# A nanobody against a Myxococcota cupin domain-containing protein

Target, a cupin domain-containing protein from Myxococcota: MQIGHGPPSRRQAMFGGHGEVLVWDLLAGQPAAPFTSVLSCVLEAGGHVGRHVQQRDSEIVVGLTGCGEATVDGRAQPFGPGTVVFLPFRSTLELRNERADAPLRYLIVKATPAASEPKPAPARDDEPPER

Starting nanobody (VHH): EVQLQESGGGLVQAGGSLRLSCAASGRTSGTSHYGWFRQAPGKEREFVAEIIVRFGITYYADSVKGRFTISRDNAKNTVYLQMNSLKPEDTAVYYCAARLRDGGGELYWGQGTQVTVSS

Predicted structure:
């Protein structure tokens, strides 16, 4: 699997935000339990992924290039190359790329919550997958 | 809404310095980003420098790195662009821009200030 190989999914205004997110599904349907997704993402300059709850999985988000802001459970932090953000099941995430001149590139790894965490509810119709 | 007013432009000899100011008013506490852009005659507006308000992180276009410095005085709601070692190719109208955190992602623009660098 290679980041940026093949055509991405193009998402607009994710979770009530604005701007475009390009998404590559690096697992591409391969079984990889306990991992449920590995996504490569690009959030355009000025883009915003709105606040949303981790309804199915625990998630790790890894910054690759650019600089933006990740808000986890209402607490904002810088997000850029080498930043690792841990999102337990039911935590919230919001991402912003307030740069005027550069995309924000990041990786998302999702996994089934640990046995000590409650099982996720089914996804709601108004919460698109992060693909 | 944010209103922006640039000042400090003018005529300067190559190698000289100018400091531009951008006074912000209105919903300044909701502003998440300030930037400077410039537009030379017959060219498209281009990015110069920016500051991310919450963390004070700055970025510069390659053409101005090491010569220009963006800074912010939070108490005065003013953003500055210190321009040193000016070159004729820096001649342009300079625009201040801002983004509101809870807005739709659009930039609010000032009216611009002319900078002319003579050789």
């Amino acid at each position: 699997m290679q980041i940026g190989h093949g055509p991405p999914s193009r998402r607009q205004a994710m979770f009530g935000g604005h701007g475009e997110v390009l998404v590559w599904d690096l697992l591409a349907g391969q079984p990889a339990a306990p991992f449920t997704s590995v996504l490569s993402c690009v959030l355009e300059a000025g883009g915003h992924v709105g606040r949303h709850v981790q309804q199915r999985d625990s998630e790790i988000v890894v910054g690759l290039t650019g600089c933006g802001e990740a808000t986890v459970d209402g607490r904002a932090q810088p997000f850029g190359p080498g930043t690792v953000v841990f999102l337990p099941f039911r935590s919230t995430l919001e991402l912003r790329n307030e740069r005027a001149d550069a995309p924000l590139r990041y990786l998302i790894v999702k996994a089934t919550p640990a046995a000590s965490e409650p099982k996720p509810a089914p996804a709601r119709d108004d919460e698109p997958p992060e693909r | 809404e944010v209103q922006l007013q640039e000042s400090g432009g003018g005529l300067v000899q190559a190698g000289g310095s100018l400091r531009l100011s951008c006074a912000a008013s209105g919903r300044t506490s909701g502003t998440s980003h300030y930037g400077w852009f410039r537009q030379a005659p017959g060219k498209e507006r281009e990015f110069v420098a920016e500051i991310i308000v919450r963390f004070g992180i700055t970025y510069y276009a390659d053409s101005v790195k090491g010569r220009f410095t963006i800074s912010r005085d939070n108490a005065k709601n003013t953003v500055y662009l210190q321009m040193n070692s000016l070159k004729p190719e820096d001649t342009a109208v300079y625009y201040c821009a801002a983004r509101l955190r809870d807005g739709g992602g659009e930039l609010y623009w000032g009216q611009g200030t002319q900078v002319t660098v003579s050789s």

The site combines target strand residues Gly46, Glu69, Ala76, Gln77, Pro78 and Arg96 with target loop residues His18, Cys67, Glu98, Arg99, Ala100 and Asp101. The nanobody meets it with its three binding loops, CDR1 to CDR3, and part of its framework.

Numbering is sequential along each chain, not by an antibody scheme. Every mutation is made in the nanobody, on the working design, meaning the best so far. All structures and binding outcomes here come from a prediction model, and none is measured experimentally.

## CDR2 and its polar neighbours

Problem: What happens when phenylalanine 55 to isoleucine in CDR2 is combined with glycine 104 to alanine in CDR3?

Solution: Computed binding goes down sharply, and the design cannot be placed reliably on the target. Phe55 lies against target Glu69, Ala76, Gln77 and Pro78, while Gly104 only grazes target His18. Losing the broad ring is a plausible cause, but the two mutations are not separated. The starting design stays.

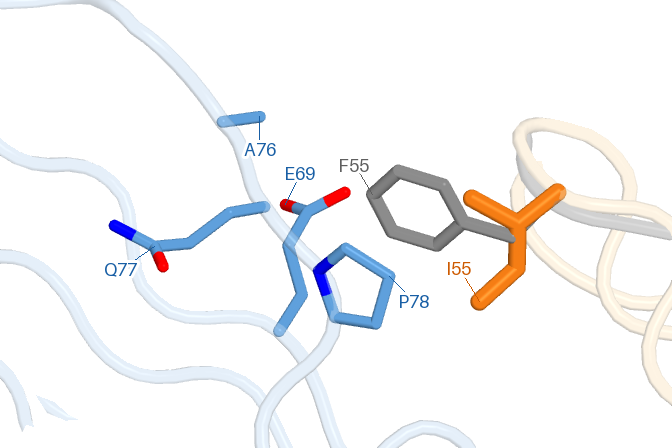
Phenylalanine 55 to isoleucine, overlaid on the earlier pose, with the old side chain gray, the new one orange, and target Glu69, Ala76, Gln77 and Pro78 blue. Here and below, any dashes link polar atoms that lie close in one sampled model; some don't hold up in repeat predictions, and the text doesn't count them.

Problem: How does isoleucine 52 to leucine, in CDR2, fare?

Solution: Predicted binding is improved, and this becomes the working design. Both side chains rest against target Glu98, so the contacts do not explain the gain. Leucine branches farther from the backbone and may simply fit more comfortably.

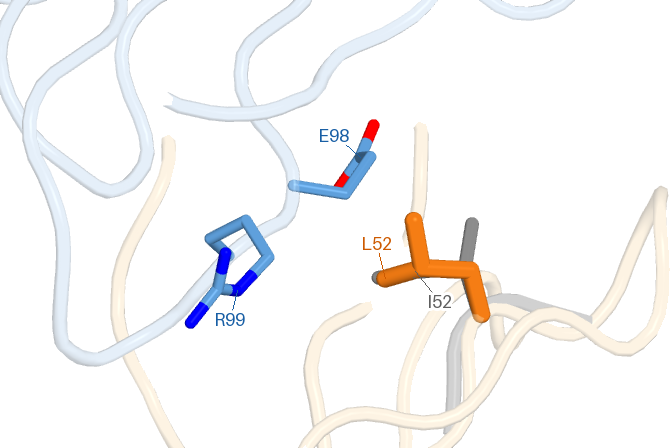
Isoleucine 52 to leucine beside target Glu98 and Arg99.

Problem: What follows from arginine 101 to tyrosine in CDR3?

Solution: Predicted affinity is far lower, with no dependable binding arrangement. Arg101 forms a salt bridge with target Glu69. It also lies against target Arg96, despite their like charges, and hydrogen-bonds to it through the backbone. Neutral tyrosine cannot replace the salt bridge, which probably explains the loss. Arg101 stays.

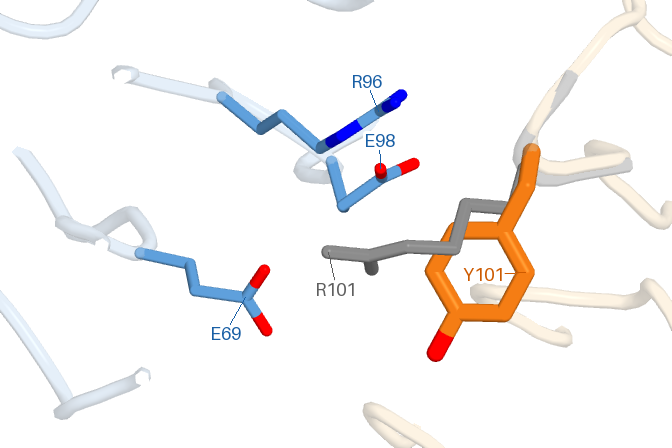
Arginine 101 to tyrosine, overlaid on the earlier pose, with target Glu69, Arg96 and Glu98.

Problem: In CDR1, what does serine 32 to lysine do?

Solution: Predicted binding is greatly reduced, and the nanobody's placement becomes uncertain. Ser32 touches and hydrogen-bonds to target Glu98. Lysine complements that glutamate in charge, but may be too long for a space that suits a small hydroxyl group. Ser32 is kept.

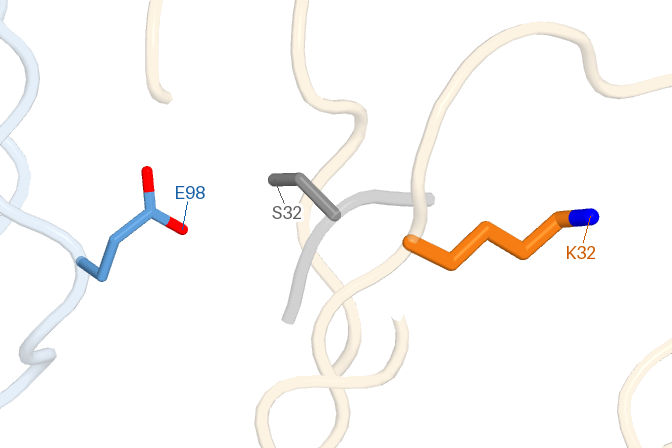
Serine 32 to lysine near target Glu98.

Problem: What comes of pairing phenylalanine 55 to tryptophan with isoleucine 57 to serine, both in CDR2?

Solution: Computed binding goes up, and both mutations enter the working design. Trp55 still covers target Glu69, Ala76, Gln77 and Pro78, and adds a hydrogen bond to that glutamate. Ser57 gives up isoleucine's contact with target Pro78. Binder Arg54 also leaves target Ala76, and binder Arg99 loses a hydrogen bond to the backbone of target Arg99. Tryptophan's larger ring and NH donor may outweigh these losses, though it is not tested alone.

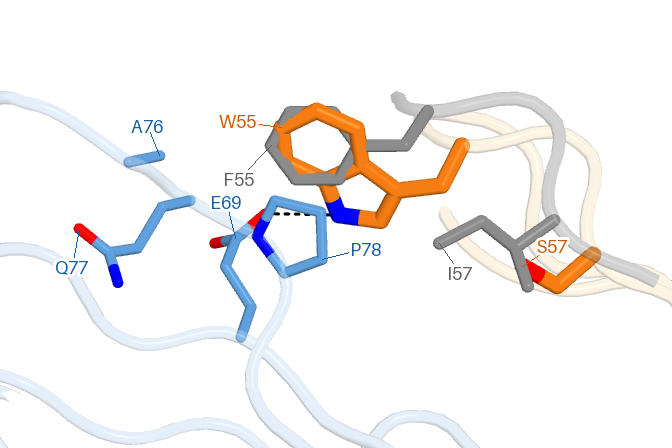
Phenylalanine 55 to tryptophan and isoleucine 57 to serine, with target Glu69, Ala76, Gln77 and Pro78.

Problem: With Ser57 in place, what is the effect of leucine 52 to isoleucine plus tryptophan 55 to phenylalanine?

Solution: Predicted affinity is much lower, and no reliable complex emerges. In the working design, which is retained, Leu52 touches target Glu98 and Arg99, and Trp55 hydrogen-bonds to target Glu69. The new design differs from the start only by Ser57, suggesting that this serine is no asset alone and relies on Leu52, Trp55 or both.

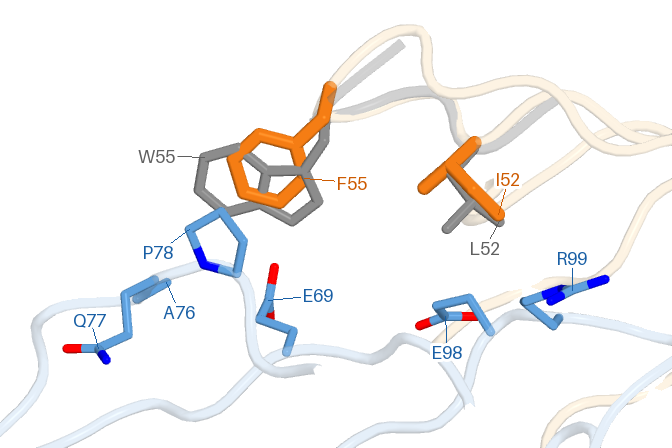
Tryptophan 55 to phenylalanine and leucine 52 to isoleucine, overlaid on the earlier pose, near target Glu69, Pro78, Glu98 and Arg99.

Problem: How does a design fare with leucine 52 to tyrosine in CDR2 and arginine 99 to histidine in CDR3?

Solution: Computed binding goes down steeply, leaving no trustworthy pose, and neither mutation is kept. Tyrosine may crowd the place where Leu52 meets target Glu98 and Arg99. Histidine may be too short to copy binder Arg99's hydrogen bond to the backbone of target Glu98. Either could be responsible.

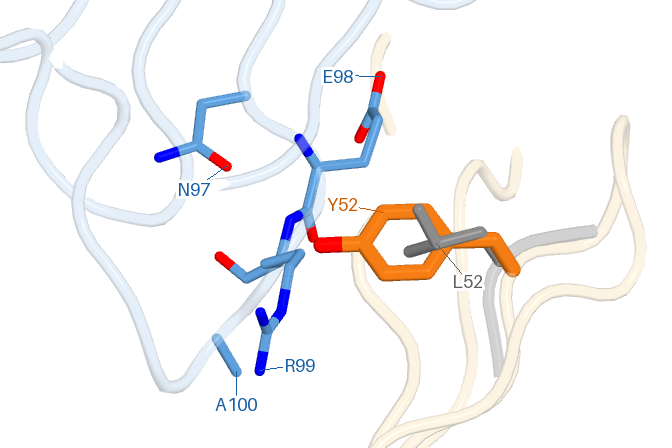
Leucine 52 to tyrosine, overlaid on the earlier pose, with target Asn97, Glu98, Arg99 and Ala100.

## Around target Glu69 and Glu98

Problem: What results from arginine 54 to leucine in CDR2 together with glycine 104 to arginine in CDR3?

Solution: Predicted binding is reduced, so the working design stands. Leu54 touches target Glu69 and Pro78 but loses arginine's salt bridge to the glutamate. Arg104 only brushes target His18 and Arg96, without glycine's backbone hydrogen bond to the histidine. The nanobody also shifts: Leu52 and Trp55 reach target Cys67, while Ser32 loses its hydrogen bond to target Glu98 and His33 leaves target Glu98 and Arg99. The new packing apparently does not compensate.

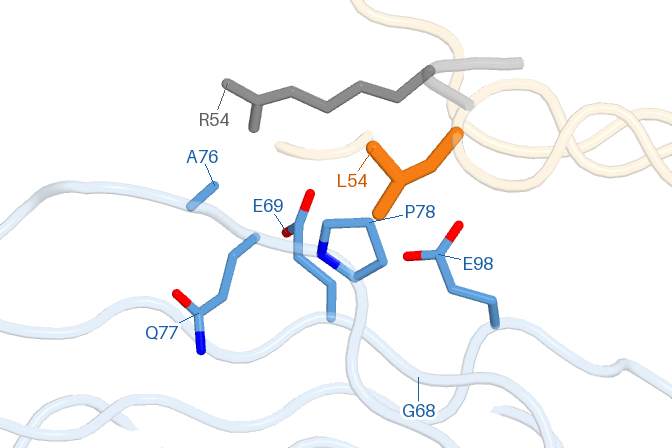
Arginine 54 to leucine among target Gly68, Glu69, Ala76, Gln77, Pro78 and Glu98.

Problem: With Trp55 and Ser57 now present, what does arginine 101 to tyrosine do?

Solution: Predicted affinity is again far lower, without a reliable pose. Here Arg101 forms salt bridges with both target Glu69 and Glu98, so tyrosine probably deprives two acidic groups of a partner. The arginine remains.

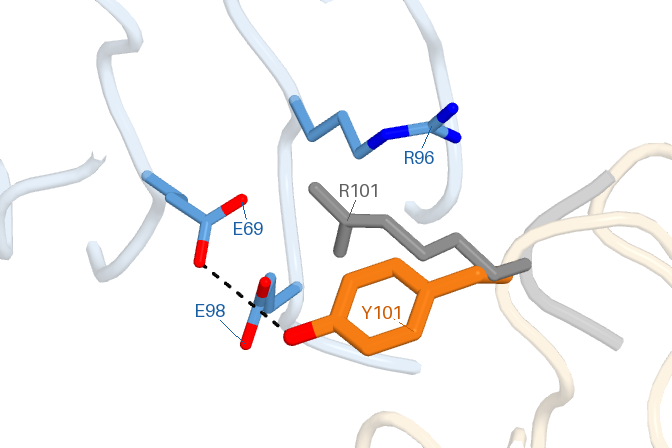
Arginine 101 to tyrosine beside target Glu69, Arg96 and Glu98.

Problem: What happens with histidine 33 to phenylalanine in CDR1 and arginine 54 to asparagine in CDR2?

Solution: Computed binding goes down, and both are dropped. His33 sits against target Glu98 and Arg99, whereas Phe33 meets target Ala100, which binder Phe37 no longer touches. Asn54 cannot keep the salt bridge to target Glu69. Leu52 and Trp55 gain contact with target Cys67, but the hydrogen bonds from Ser32 to target Glu98 and from Trp55 to target Glu69 disappear. Poorer pairing with these glutamates may account for the result.

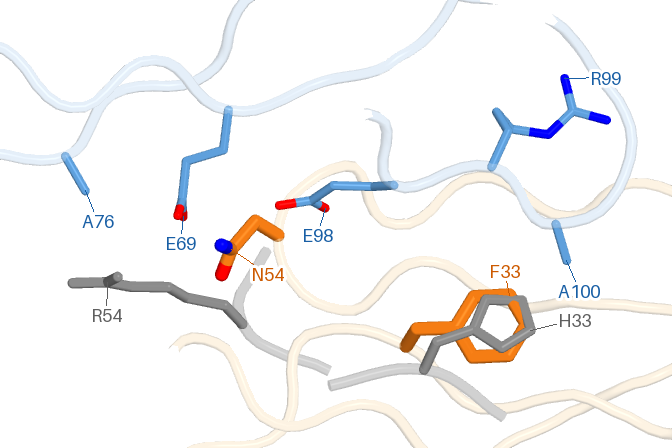
Histidine 33 to phenylalanine and arginine 54 to asparagine, with target Glu69, Ala76, Glu98, Arg99 and Ala100.

## CDR1, CDR3 and their surroundings

Problem: What is the effect of threonine 31 to isoleucine in CDR1?

Solution: Predicted affinity is higher, and Ile31 joins the working design. Neither residue makes a lasting contact with the target. Elsewhere, binder Arg99 regains its hydrogen bond to the backbone of target Arg99, so the benefit may be indirect, through the way the loops settle.

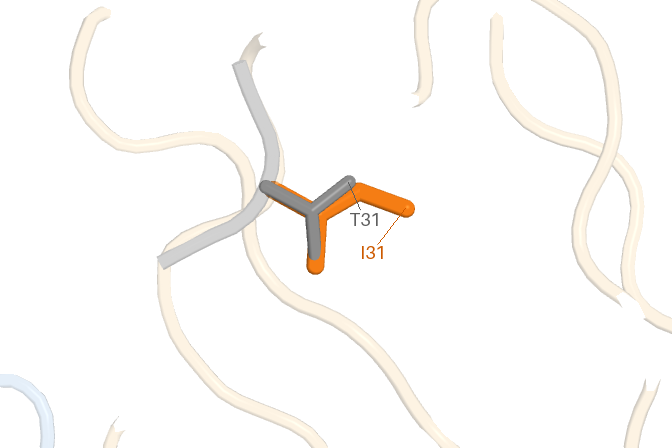
Threonine 31 to isoleucine, with no target residue near enough to draw.

Problem: How does arginine 101 to tyrosine fare alongside Ile31?

Solution: Predicted binding is once more greatly reduced, and the pose is uncertain. The mutation removes the charge that pairs with target Glu69 and Glu98, and Ile31 does not appear to make up for it. Arg101 is retained.

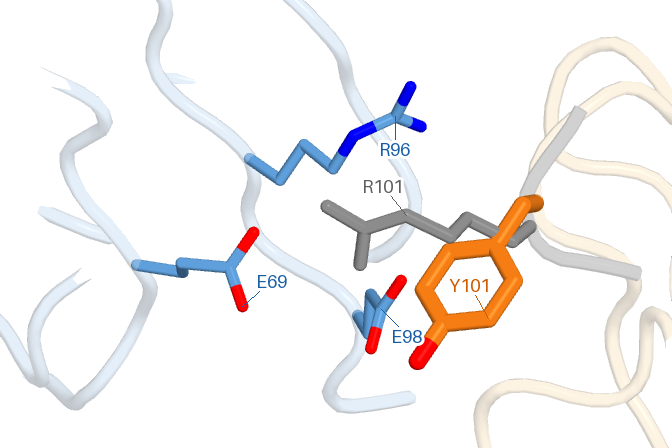
Arginine 101 to tyrosine, superimposed on the earlier pose, near target Glu69, Arg96 and Glu98.

Problem: What does glutamate 106 to lysine, a charge reversal in CDR3, do?

Solution: Predicted binding is essentially unchanged, and Glu106 stays. Neither side chain steadily touches the target. The salt bridge to target Glu98 passes from binder Arg101 to binder Arg99, which may be a roughly even trade.

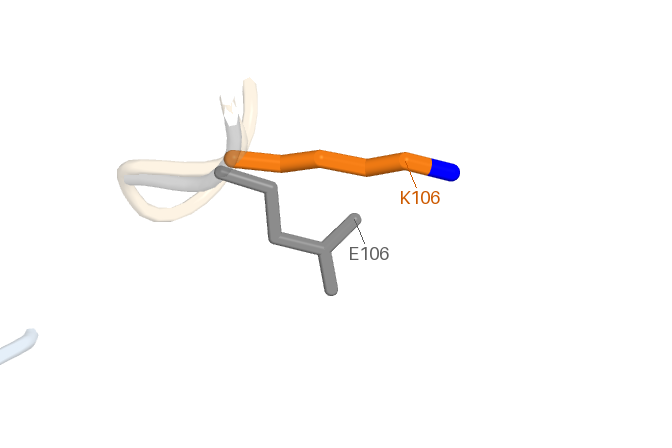
Glutamate 106 to lysine, with no target residue close enough to show.

Problem: What follows from tyrosine 59 to arginine in CDR2 with arginine 99 to tyrosine in CDR3?

Solution: Computed binding goes down sharply, with no convincing placement, and both are discarded. Tyr59 rests against target Cys67 and Arg99, where another arginine could be repelled. Binder Arg99 touches target Gly46 and hydrogen-bonds to the backbone of target Glu98 and Arg99, a pattern tyrosine is unlikely to reproduce. The share of each mutation is unknown.

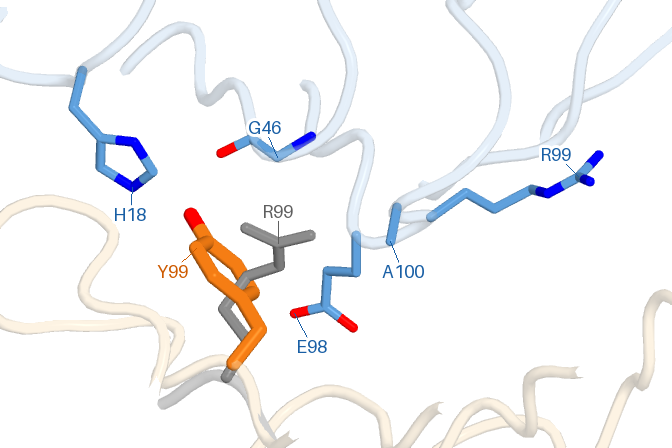
Binder arginine 99 to tyrosine, overlaid on the earlier pose, with target His18, Gly46, Glu98, Arg99 and Ala100.

Problem: What happens when histidine 33 to methionine in CDR1 accompanies arginine 101 to tyrosine in CDR3?

Solution: Predicted affinity is lower, and neither is carried forward. Tyr101 keeps the backbone hydrogen bond to target Arg96, but the salt bridges are gone. Met33 only skims target Glu98 and Ala100, replacing histidine's packing against target Glu98 and Arg99. The drop is milder than with Tyr101 alone, for reasons the contacts leave unclear, although binder Phe47 and Glu50 gain packing against target Ala100.

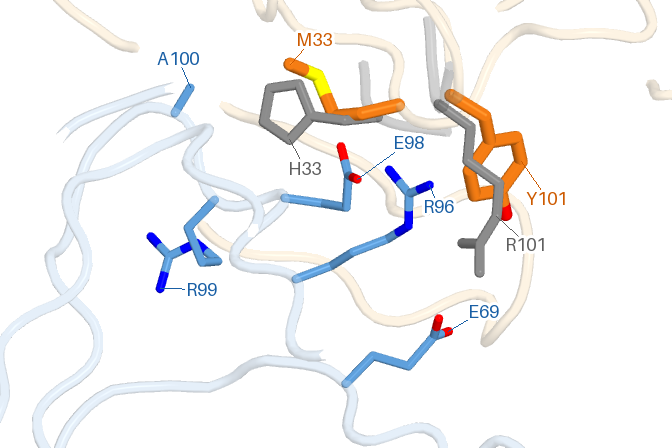
Arginine 101 to tyrosine and histidine 33 to methionine, with target Glu69, Arg96, Glu98, Arg99 and Ala100.

Problem: How does glycine 105 to proline, in CDR3, affect the design?

Solution: Predicted binding is reduced, so Gly105 remains. Glycine lightly touches target His18 and Gly46. Proline packs against that histidine, but binder Gly104 loses its backbone hydrogen bond to it. The rigid ring may disfavor the loop shape this bond needs.

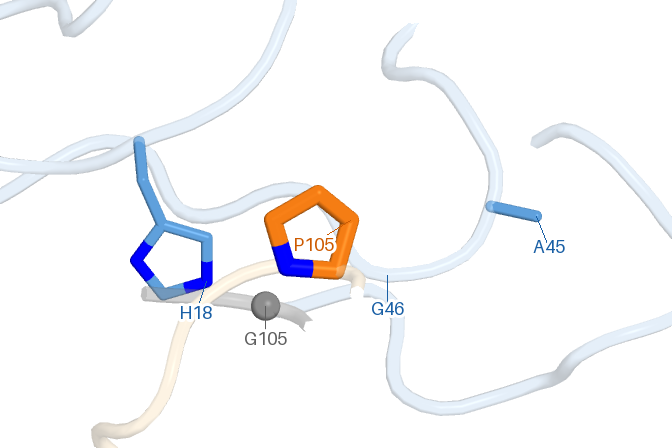
Glycine 105 to proline near target His18, Ala45 and Gly46.

Problem: What results from aspartate 102 to leucine in CDR3?

Solution: Computed binding goes down, and Asp102 is kept. Its salt bridge with target Arg96 gives way to a glancing contact, and Gly104 loses its hydrogen bond to target His18. The negative charge may also ease the close approach of binder Arg101 to target Arg96, which leucine cannot do.

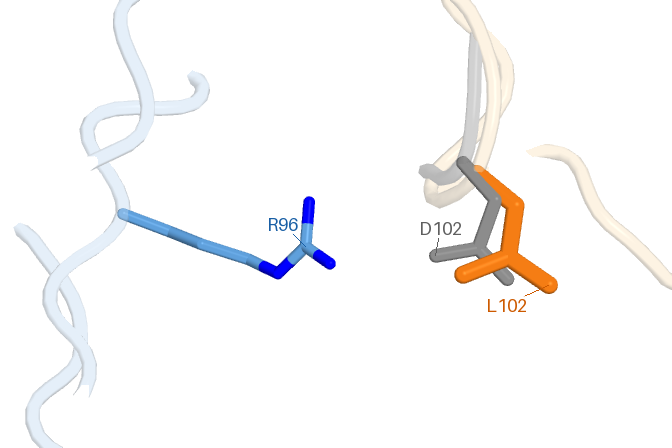
Aspartate 102 to leucine beside target Arg96.

## The whole interface

The best design overall carries Ile31, Leu52, Trp55 and Ser57. Its predicted affinity is far higher than that of the starting design, and its interface is modelled with confidence.

Final nanobody: EVQLQESGGGLVQAGGSLRLSCAASGRTSGISHYGWFRQAPGKEREFVAEILVRWGSTYYADSVKGRFTISRDNAKNTVYLQMNSLKPEDTAVYYCAARLRDGGGELYWGQGTQVTVSS

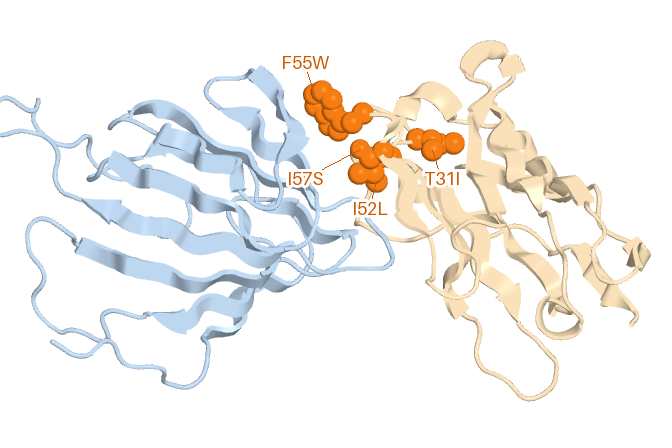
The final complex, with the target pale blue, the binder pale orange and the side chains that differ from the start as orange spheres.

The predictions favor a binder that matches the site's charges: Arg101 facing target Glu69 and Glu98, Arg54 facing target Glu69, and Asp102 facing target Arg96. They also favor a small hydrogen-bonding residue at 32 and leucine at 52. Isoleucine at 31 seems to help indirectly. Paired mutations point, less certainly, to tryptophan at 55 over target Glu69 and Ala76 to Pro78, histidine at 33, tyrosine at 59, and arginine at 99 reaching the target backbone. Binder Phe37, Phe47 and Glu50 contact target Arg99 to Asp101, but alternatives are untested.

The predictions disfavor trading salt bridges for neutral side chains, above all tyrosine at 101. They also argue against lysine at 32 and proline at 105, where a flexible glycine appears to let Gly104 hydrogen-bond to target His18.